A binder for this site had to cover a stretch of exposed, largely nonpolar helical surface while accommodating the acidic and basic side chains around it. The target was a TenA family transcriptional regulator from the TACK group, and the binder was a 64-residue miniprotein.

Target sequence: MLEEIRNEIKDINEKILNHKFISLSEEGKIPVEKIELLYSQQWYIVNHDVRSISIMFSRAINQDELDFFMQAMEGDYEGLKILREVANKNVEPIPYAVAYTHYLAWLANYANPGEQVLALVVNLPIWSKNCKKLSEVFKGRIDTRFLELFAESKVDETSAEKIISRYKGRYLEIAKTIQAYELSFWNSLLS

Starting binder: RFFIKKGSSKDSKIAHLNLLQEFDQNGDDDAALEAIANYIQRRFGDDDPEANRIVRAALRRLRR

Backbone model:
Amino acid sequence: MLEEIRNEIKDINEKILNHKFISLSEEGKIPVEKIELLYSQQWYIVNHDVRSISIMFSRAINQDELDFFMQAMEGDYEGLKILREVANKNVEPIPYAVAYTHYLAWLANYANPGEQVLALVVNLPIWSKNCKKLSEVFKGRIDTRFLELFAESKVDETSAEKIISRYKGRYLEIAKTIQAYELSFWNSLLS
Amino acid sequence: RFFIKKGSSKDSKIAHLNLLQEFDQNGDDDAALEAIANYIQRRFGDDDPEANRIVRAALRRLRR
């Protein structure tokens, strides 16, 4: 299941991984103020993601689902603790930057656990790789703890595949949608 | 948005309790708070008096 979905979304994932924001950062052309903007938008996003995943957790009925969502909540909460120290909380959310977390809230209320796990598992490796690249570029120029935290993230894909296979769902549609919102996040940092 | 593999069981306990207190302090969803509290109680139950006290306090507030 996951391999097939990842093959179908390969092109959008490559657009995210090869995004201009990343390449310009590697060329030294992105000022630290853009990373500050990233942190301000992630403050909004992570606050909502923790709550959305808590709703998924509160409705889960299988132990492996409970364990999966607990790990996800705690991972986002670790990010939130860092953002409390470094994010400018007075910056307004940019609609196209934060659409990702609004979609996750929709999934929490209207999707089944297989669909919810699928969305999280297809997104994380791509987000994590971009965080790793940015953390290396900006180390020593700005506090990079938030980027470093997500750069080393891992998911138990065996457990995820088991949960996903338990349910019927619109898996390809969801994977395309969440990664389109991920691309929208990266686009928003350049405008 | 992000998963982190948990460290030691002591680190997991601290993380669970901090998450519960975050939800309790912010007046987050009652069902989520209860689910987190029950998850912690099942995992650490009678083996940790401080964890039990924090969990019981959260559950008591929900039933007010």
């Amino acid at each position: 299941m996951l391999e097939e979905i990842r093959n179908e979304i390969k092109d959008i994932n490559e657009k995210i991984l090869n995004h201009k924001f990343i390449s310009l950062s590697e060329e030294g052309k992105i000022p630290v103020e853009k990373i500050e903007l990233l942190y301000s938008q992630q403050w909004y996003i992570v606050n909502h993601d923790v709550r959305s995943i808590s709703i998924m957790f509160s409705r889960a009925i299988n132990q492996d689902e409970l364990d999966f969502f607990m790990q996800a909540m705690e991972g986002d909460y670790e990010g939130l603790k860092i953002l409390r120290e470094v994010a400018n909380k007075n910056v307004e959310p940019i609609p196209y930057a934060v659409a990702y977390t609004h979609y996750l809230a929709w999934l929490a209320n209207y999707a089944n656990p297989g669909e919810q796990v699928l969305a999280l598992v297809v997104n994380l490796p791509i987000w994590s790789k971009n965080c790793k690249k940015l953390s290396e570029v900006f180390k020593g120029r700005i506090d990079t703890r938030f980027l470093e935290l997500f750069a080393e993230s891992k998911v138990d894909e065996t457990s995820a595949e088991k949960i996903i296979s338990r349910y019927k769902g619109r898996y390809l549609e969801i994977a395309k949608t969440i990664q389109a919102y991920e691309l929208s996040f990266w686009n928003s940092l350049l405008s | 948005r992000f998963f982190i593999k948990k460290g030691s069981s002591k680190d997991s306990k601290i993380a669970h309790l901090n998450l519960l207190q975050e939800f309790d302090q912010n007046g987050d969803d009652d069902a989520a708070l209860e689910a987190i509290a029950n998850y912690i109680q099942r995992r650490f139950g009678d083996d940790d008096p401080e964890a039990n006290r924090i969990v019981r306090a959260a559950l008591r507030r929900l039933r007010r």

Every structure described here, and every rise or fall in binding, was a computational estimate rather than a measurement. The binder presented an N-terminal loop and two helices to the target. Each round made a few swaps in the current lead, initially the starting binder.

Round 1 combined Ile4→Gly and Leu19→Phe. Loop residue Ile4 had grazed target Gln71, while Leu19, in the first helix, rested on target Met70, Met73 and Tyr77. Computed binding went down. Phe19 added target Glu74 to those partners, but binder His16 and Phe23 each lost a packing contact, suggesting that the ring crowded its neighbors.

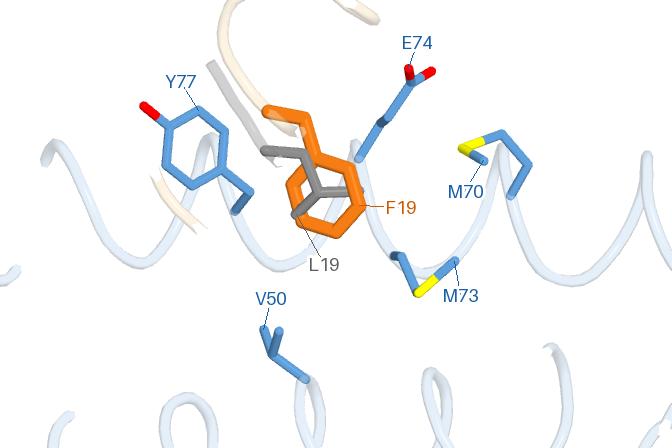
Leu19→Phe near target Met70, Met73 and Tyr77, with the old side chain gray, the new one orange and target residues blue. In every panel, a dashed line is a polar contact in that particular model; a bond that most other predictions lack is treated as absent in the text.

Round 2 paired Ile4→Gly with Ala31→Arg and Arg43→Lys in the second helix. Ala31 had brushed target Ser58, and Arg43 had no lasting partner. The swaps were predicted to strengthen binding, and this became the current lead. Arg31 packed against Ser58 despite the nearby positive charge of target Arg59, while Gly4 skimmed target Gly75, Leu149 and Ser153. Added packing or a more flexible loop may have helped.

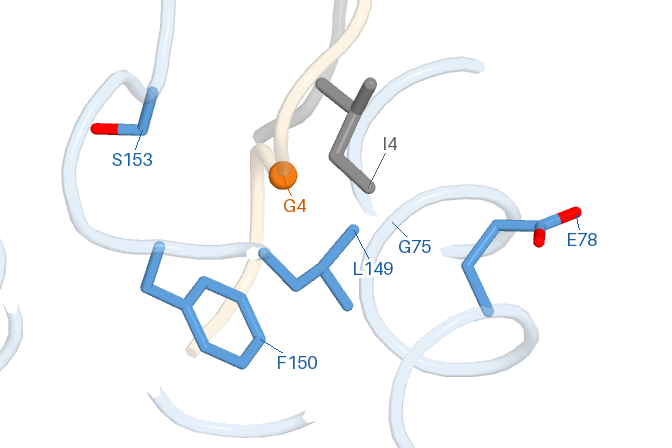
Ile4→Gly near target Gly75, Leu149 and Ser153.

Round 3 tried Phe23→Leu and Ala32→Val. Phe23, in the first helix, had covered target Val50 and Ser54, and Ala32 also met Ser54. Computed binding fell sharply. Val32 kept its contact, but Leu23 scarcely reached Val50, so the smaller side chain probably left nonpolar surface uncovered.

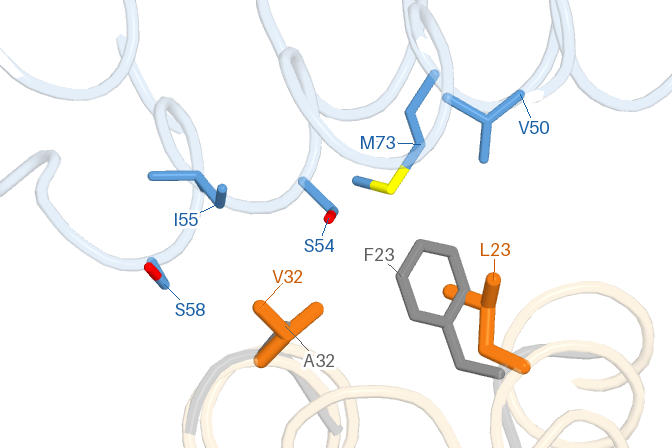
Phe23→Leu and Ala32→Val beside target Val50 and Ser54.

Round 4 brought Arg1→Lys, Gly7→Ala and Ala35→Phe. Arg1 had hydrogen-bonded to target Gln42, packed on Val46 and Trp127, and paired with Glu182. Gly7 was free, and Ala35 lay against target Phe57 and Ser58. The set was expected to reduce affinity greatly. Lys1 kept the salt bridge but lost Gln42, and Phe35 found no new partner. Losing the arginine's hydrogen bond or forcing a ring into an alanine's space could each have been costly.

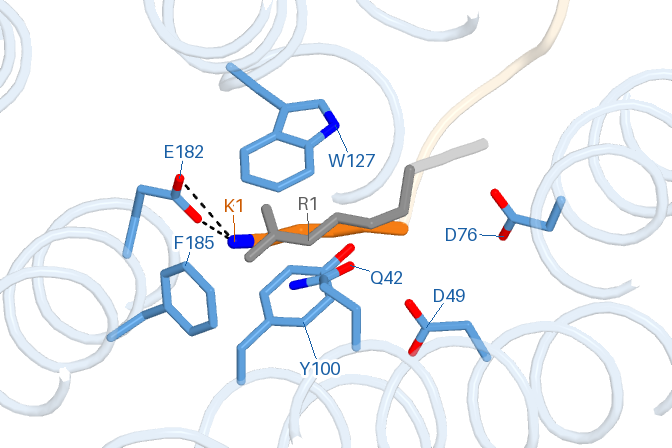
Arg1→Lys among target Gln42, Asp76, Trp127 and Glu182.

In round 5, Lys5→Arg replaced a loop residue that grazed target Glu152, and Asp24→Thr replaced one with no steady contact. Computed binding went up, and both swaps entered the current lead. Arg5 only brushed target Glu78 and Leu149, and Thr24 remained free. Binder Glu22 gained a hydrogen bond to target Tyr77, but the contacts offered no clear explanation.

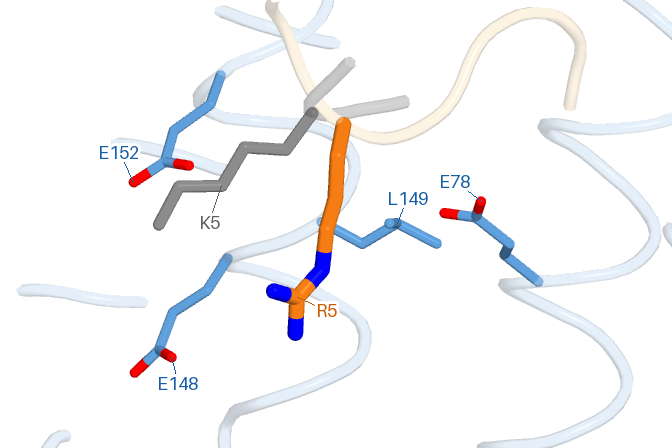
Lys5→Arg near target Glu78, Leu149 and Glu152.

Round 6 made Ser12→Arg, Ala15→Val and Phe23→Leu along the first helix. Ser12 had been unengaged, Ala15 touched target Glu74, and Phe23 covered target Val50 and Ser54. A large weakening of binding was predicted. Arg12 formed a salt bridge with Glu74 and Val15 still packed there, but Leu23 lost steady contact altogether. The missing ring was again a likely cause.

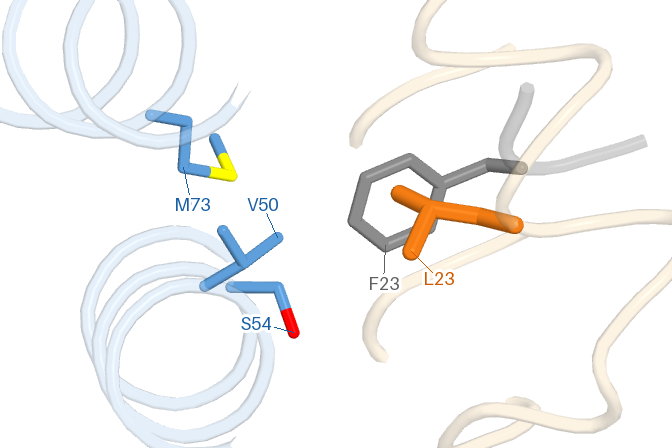
Phe23→Leu facing target Val50, Ser54 and Met73.

Round 7 introduced Asp28→Asn and Arg31→Glu. Asp28, between the helices, had lightly touched target Arg51, and Arg31 sat near target Arg59. The pair was expected to reduce affinity. Asn28 packed on Arg51 and hydrogen-bonded to target Ser54, while Glu31 formed no salt bridge with Arg59. Giving up the negative charge near Arg51 may have outweighed any relief from repulsion.

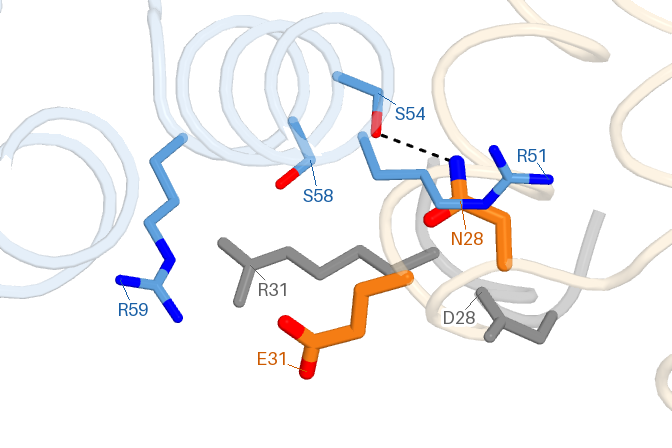
Asp28→Asn and Arg31→Glu near target Arg51, Ser54 and Arg59.

Round 8 combined Asp11→His, Glu22→Arg and Ile36→Phe. Asp11 had no partner, Glu22 engaged target Tyr77 and formed a salt bridge with Arg84, and Ile36 nestled against target Phe57, Met70 and Met73. Computed binding dropped steeply. Arg22 hydrogen-bonded to target Asn47 but put a positive charge beside Arg84, and Phe36 lost Met73. Repulsion and poorer fit were both plausible causes.

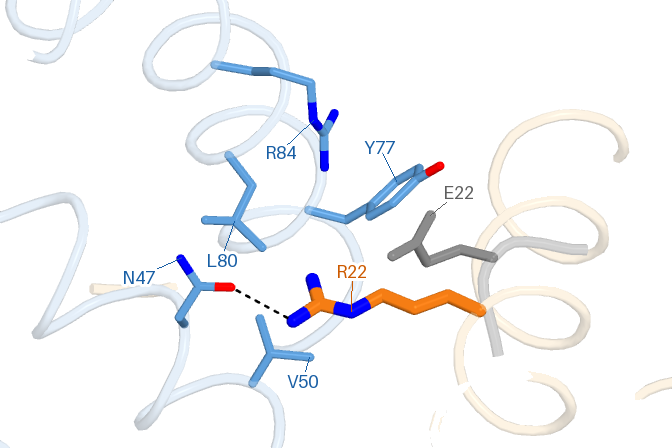
Glu22→Arg near target Asn47, Tyr77 and Arg84.

Round 9 tested Phe2→Ala, Lys10→Glu and Ala32→Val. Phe2 had sat among target Phe68, Ala72, Leu120, Leu124 and Val155, Lys10 was free, and Ala32 met target Ser54. These swaps were predicted to weaken binding. Ala2 retained only Ala72 and a backbone hydrogen bond to target Asp76, probably leaving a hydrophobic pocket underfilled.

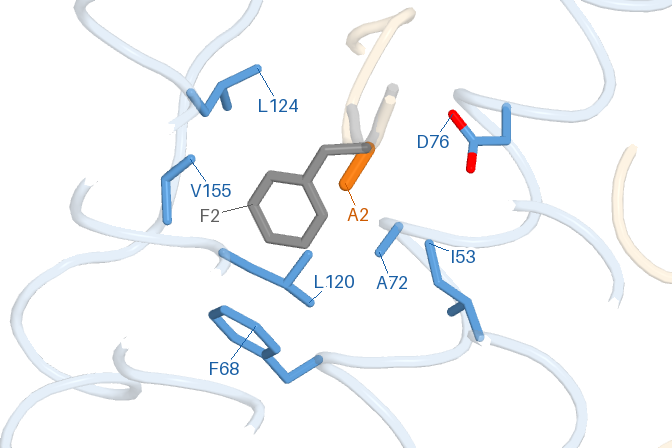
Phe2→Ala among target Phe68, Ala72, Leu120 and Leu124.

Round 10 joined Phe2→Val, in that same pocket, to Lys10→Glu and Tyr39→Glu. Tyr39, in the second helix, had packed on target Phe57, Leu66 and Met70 and hydrogen-bonded to Asp67. Computed binding declined. Val2 packed only on target Leu124. Glu39 gained a hydrogen bond to target Gln63 but lost Leu66 and placed an acid beside Asp67, seemingly a poor trade for the tyrosine.

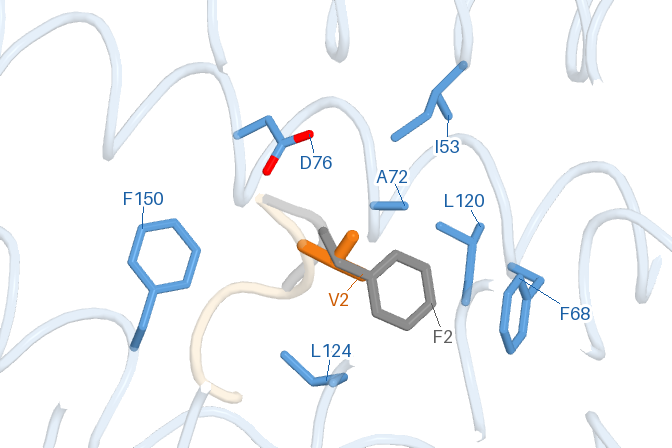
Phe2→Val near target Ala72, Asp76 and Leu124.

Round 11 made Arg5→Tyr, Asn18→Val and Asp29→Trp. The old residues had only light contacts: Arg5 with target Glu78 and Leu149, Asn18 with target Tyr77 and Lys81, and Asp29 with target Ile55. Affinity was expected to be much reduced. Val18 lost touch, yet Tyr5 lay along target Lys154, Val155 and Asp156, and Trp29 packed on Ile55. The contacts did not account for so large a loss.

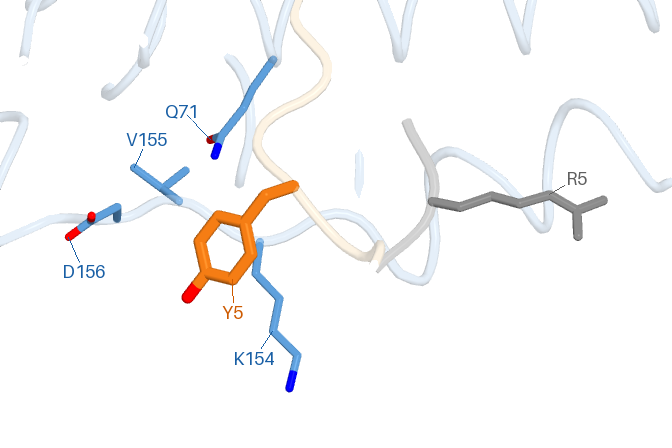
Arg5→Tyr near target Lys154, Val155 and Asp156, with the old binder laid onto the new pose.

Round 12 tried Phe3→Leu, Leu19→Phe and Arg31→Met. Phe3 had rested on target Leu124 and Ser153, Leu19 on target Met70, Met73, Glu74 and Tyr77, and Arg31 lay near target Arg59. Computed binding went down. Leu3 shifted to target Gly75, Leu149 and Phe150, and Met31 made only glancing contacts. Phe19 added no partners, while binder Glu22 lost its polar links and Phe23 lost target Val50, again suggesting crowding.

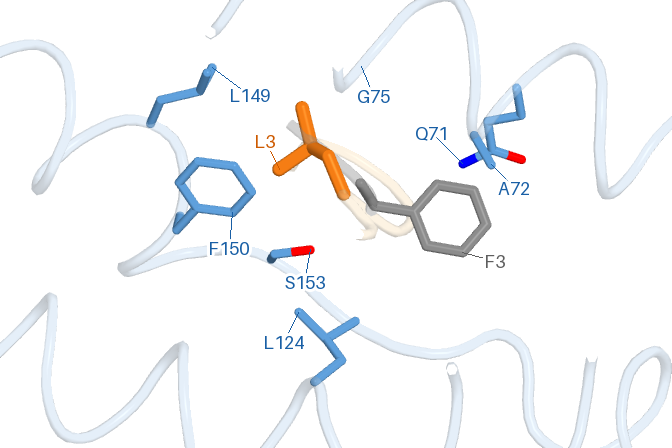
Phe3→Leu near target Gly75, Leu124, Leu149 and Phe150.

Round 13 combined Gly4→Ile, Ile36→Val and Tyr39→Trp. Gly4 had skimmed target Lys154, while Ile36 and Tyr39 shared target Phe57 and Met70. Binding was predicted to weaken severely. No reliable bound arrangement emerged, so new contacts could not be read. Shrinking one central side chain while enlarging the next may have spoiled the fit.

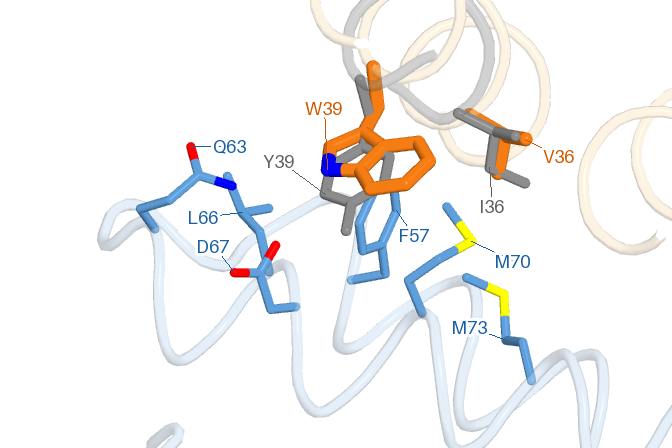
Tyr39→Trp and Ile36→Val with target Phe57, Leu66, Met70 and Met73.

Round 14 brought Phe2→Lys, Arg5→Thr and Ala35→Gly. Phe2 had occupied its hydrophobic pocket, Arg5 grazed target Glu78 and Leu149, and Ala35 packed on target Phe57 and Ser58. The expected effect was reduced affinity. Neither Lys2 nor Thr5 held on to the target, and Gly35 hardly reached Phe57. Lysine probably suited the pocket poorly, and glycine also tends to destabilize helices.

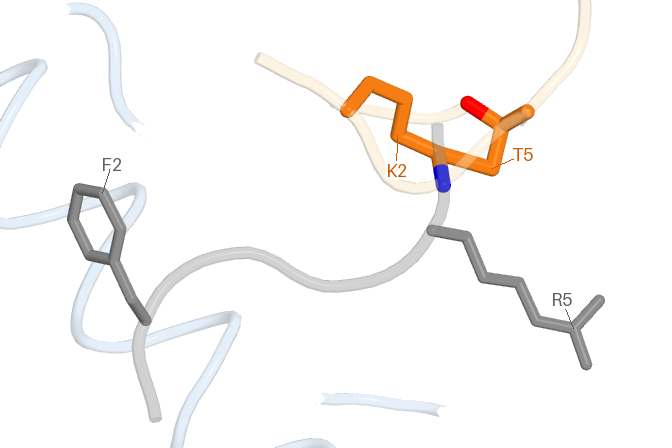
Phe2→Lys and Arg5→Thr, with the old binder laid onto the new pose and no target residue close enough to draw.

Round 15 made Ser12→Arg, Leu19→Ile and Glu22→His. Ser12 was free, Leu19 lay on target Met70, Met73, Glu74 and Tyr77, and Glu22 engaged target Tyr77 and Arg84. Computed binding rose, making this the current lead. Ile19 kept the same partners, His22 packed on Tyr77 without the salt bridge, and Arg12 just reached Glu74. Subtly better packing was possible, though no single swap could be credited.

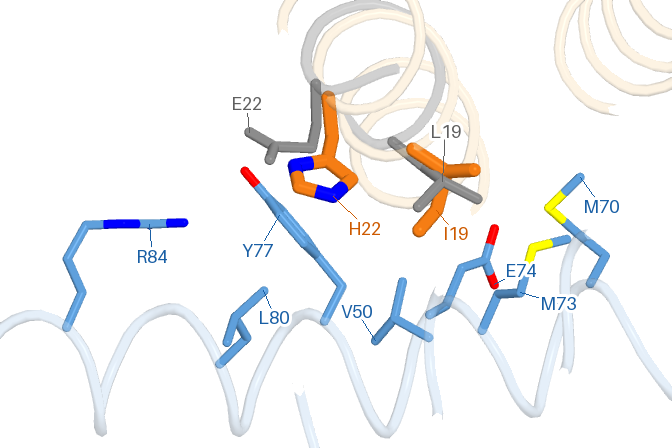
Leu19→Ile and Glu22→His near target Met70, Met73, Tyr77 and Arg84.

Round 16 paired His16→Arg with Ile19→His. His16 had hydrogen-bonded to target Glu74, and Ile19 covered the patch around target Met70 and Met73. The pair was predicted to weaken binding substantially. Arg16 formed a salt bridge with Glu74, but His19 packed only on target Met73 and Tyr77, and binder Phe23 lost Met73. A polar ring probably suited this greasy patch badly.

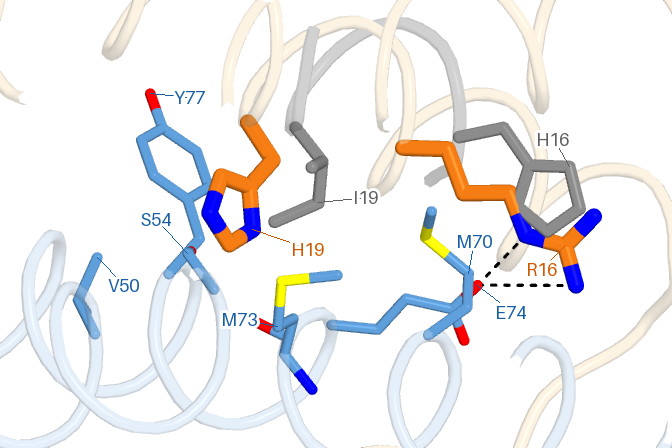
Ile19→His and His16→Arg near target Met70, Met73, Glu74 and Tyr77.

Round 17 tested Phe2→Ser, Asn18→Glu and Asn26→Gln. In the current lead, Phe2 only grazed target Lys154, Asn18 packed on target Tyr77, and Asn26 was free. Computed binding decreased. Ser2 made a backbone hydrogen bond to target Asp76. Glu18 paired with target Lys81 but approached the like charge of Glu78, and binder Ile19 lost target Met70, which may have offset the gains.

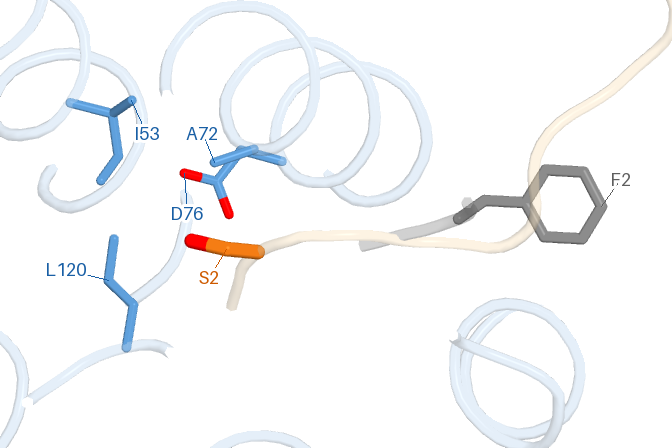
Phe2→Ser near target Ala72 and Asp76, with the old binder laid onto the new pose.

Round 18 combined Phe2→Ser with Leu17→Gln and Ala32→Val. Phe2 had brushed target Lys154, Leu17 had no steady partner, and Ala32 met target Ser54. A large reduction in affinity was expected. Ser2 again bonded to target Asp76, and Val32 spread onto target Ile55 and Ser58, while binder Ile36 lost target Met73. The extra bulk may have displaced the second helix.

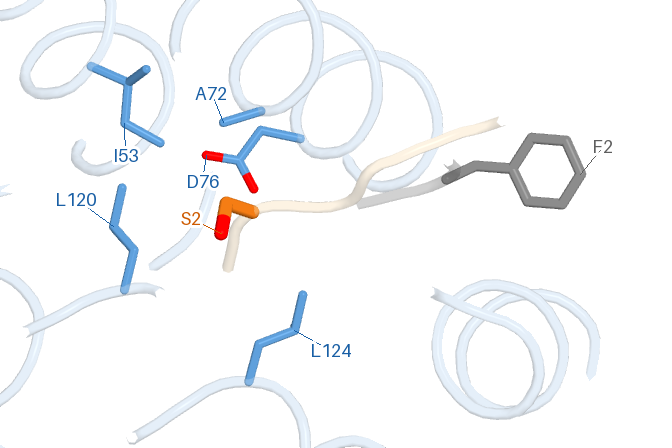
Phe2→Ser near target Asp76 and Leu124, with the old binder laid onto the new pose.

The best design came from round 15 and carried Ile4→Gly, Lys5→Arg, Ser12→Arg, Leu19→Ile, Glu22→His, Asp24→Thr, Ala31→Arg and Arg43→Lys. Its interface was modelled with confidence, and its predicted binding was far stronger than that of the starting binder.

Final binder: RFFGRKGSSKDRKIAHLNILQHFTQNGDDDRALEAIANYIQRKFGDDDPEANRIVRAALRRLRR

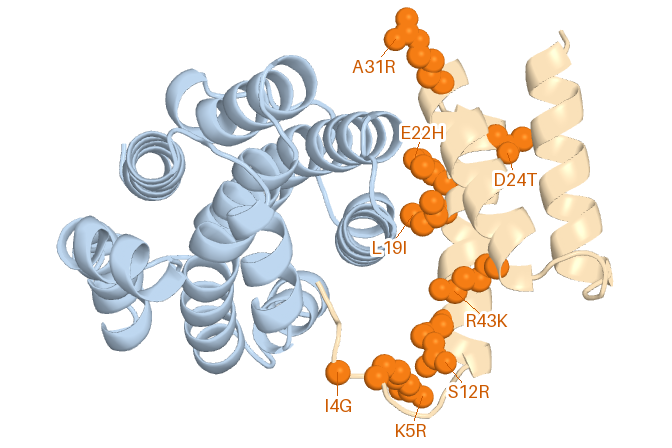
The whole final complex, with the target pale blue, the binder pale orange and side chains that differ from the start as orange spheres.

Because swaps always came in groups, each positional preference remained an inference. The predictions favored a nonpolar core on the target's Val50, Phe57, Met70, Met73 and Tyr77, built from an aliphatic residue at binder position 19, phenylalanine at 23, isoleucine at 36 and tyrosine at 39, whose hydroxyl could reach target Asp67. Alanine was favored at binder positions 32 and 35, close against the target helix. Around this core, the favored design set His16 against target Glu74, His22 against target Tyr77 and Asp28 against target Arg51. It also kept Arg1, Phe2 and Phe3 in the loop, although their modelled contacts shifted, with Phe3 ending against target Phe68 and Val155.

The predictions disfavored rings at binder position 19, a smaller residue at 23, added bulk at 32, 35 or 36, and like charges beside target Arg84 or Asp67. New salt bridges at the rim did not rescue designs that had lost packing in the core.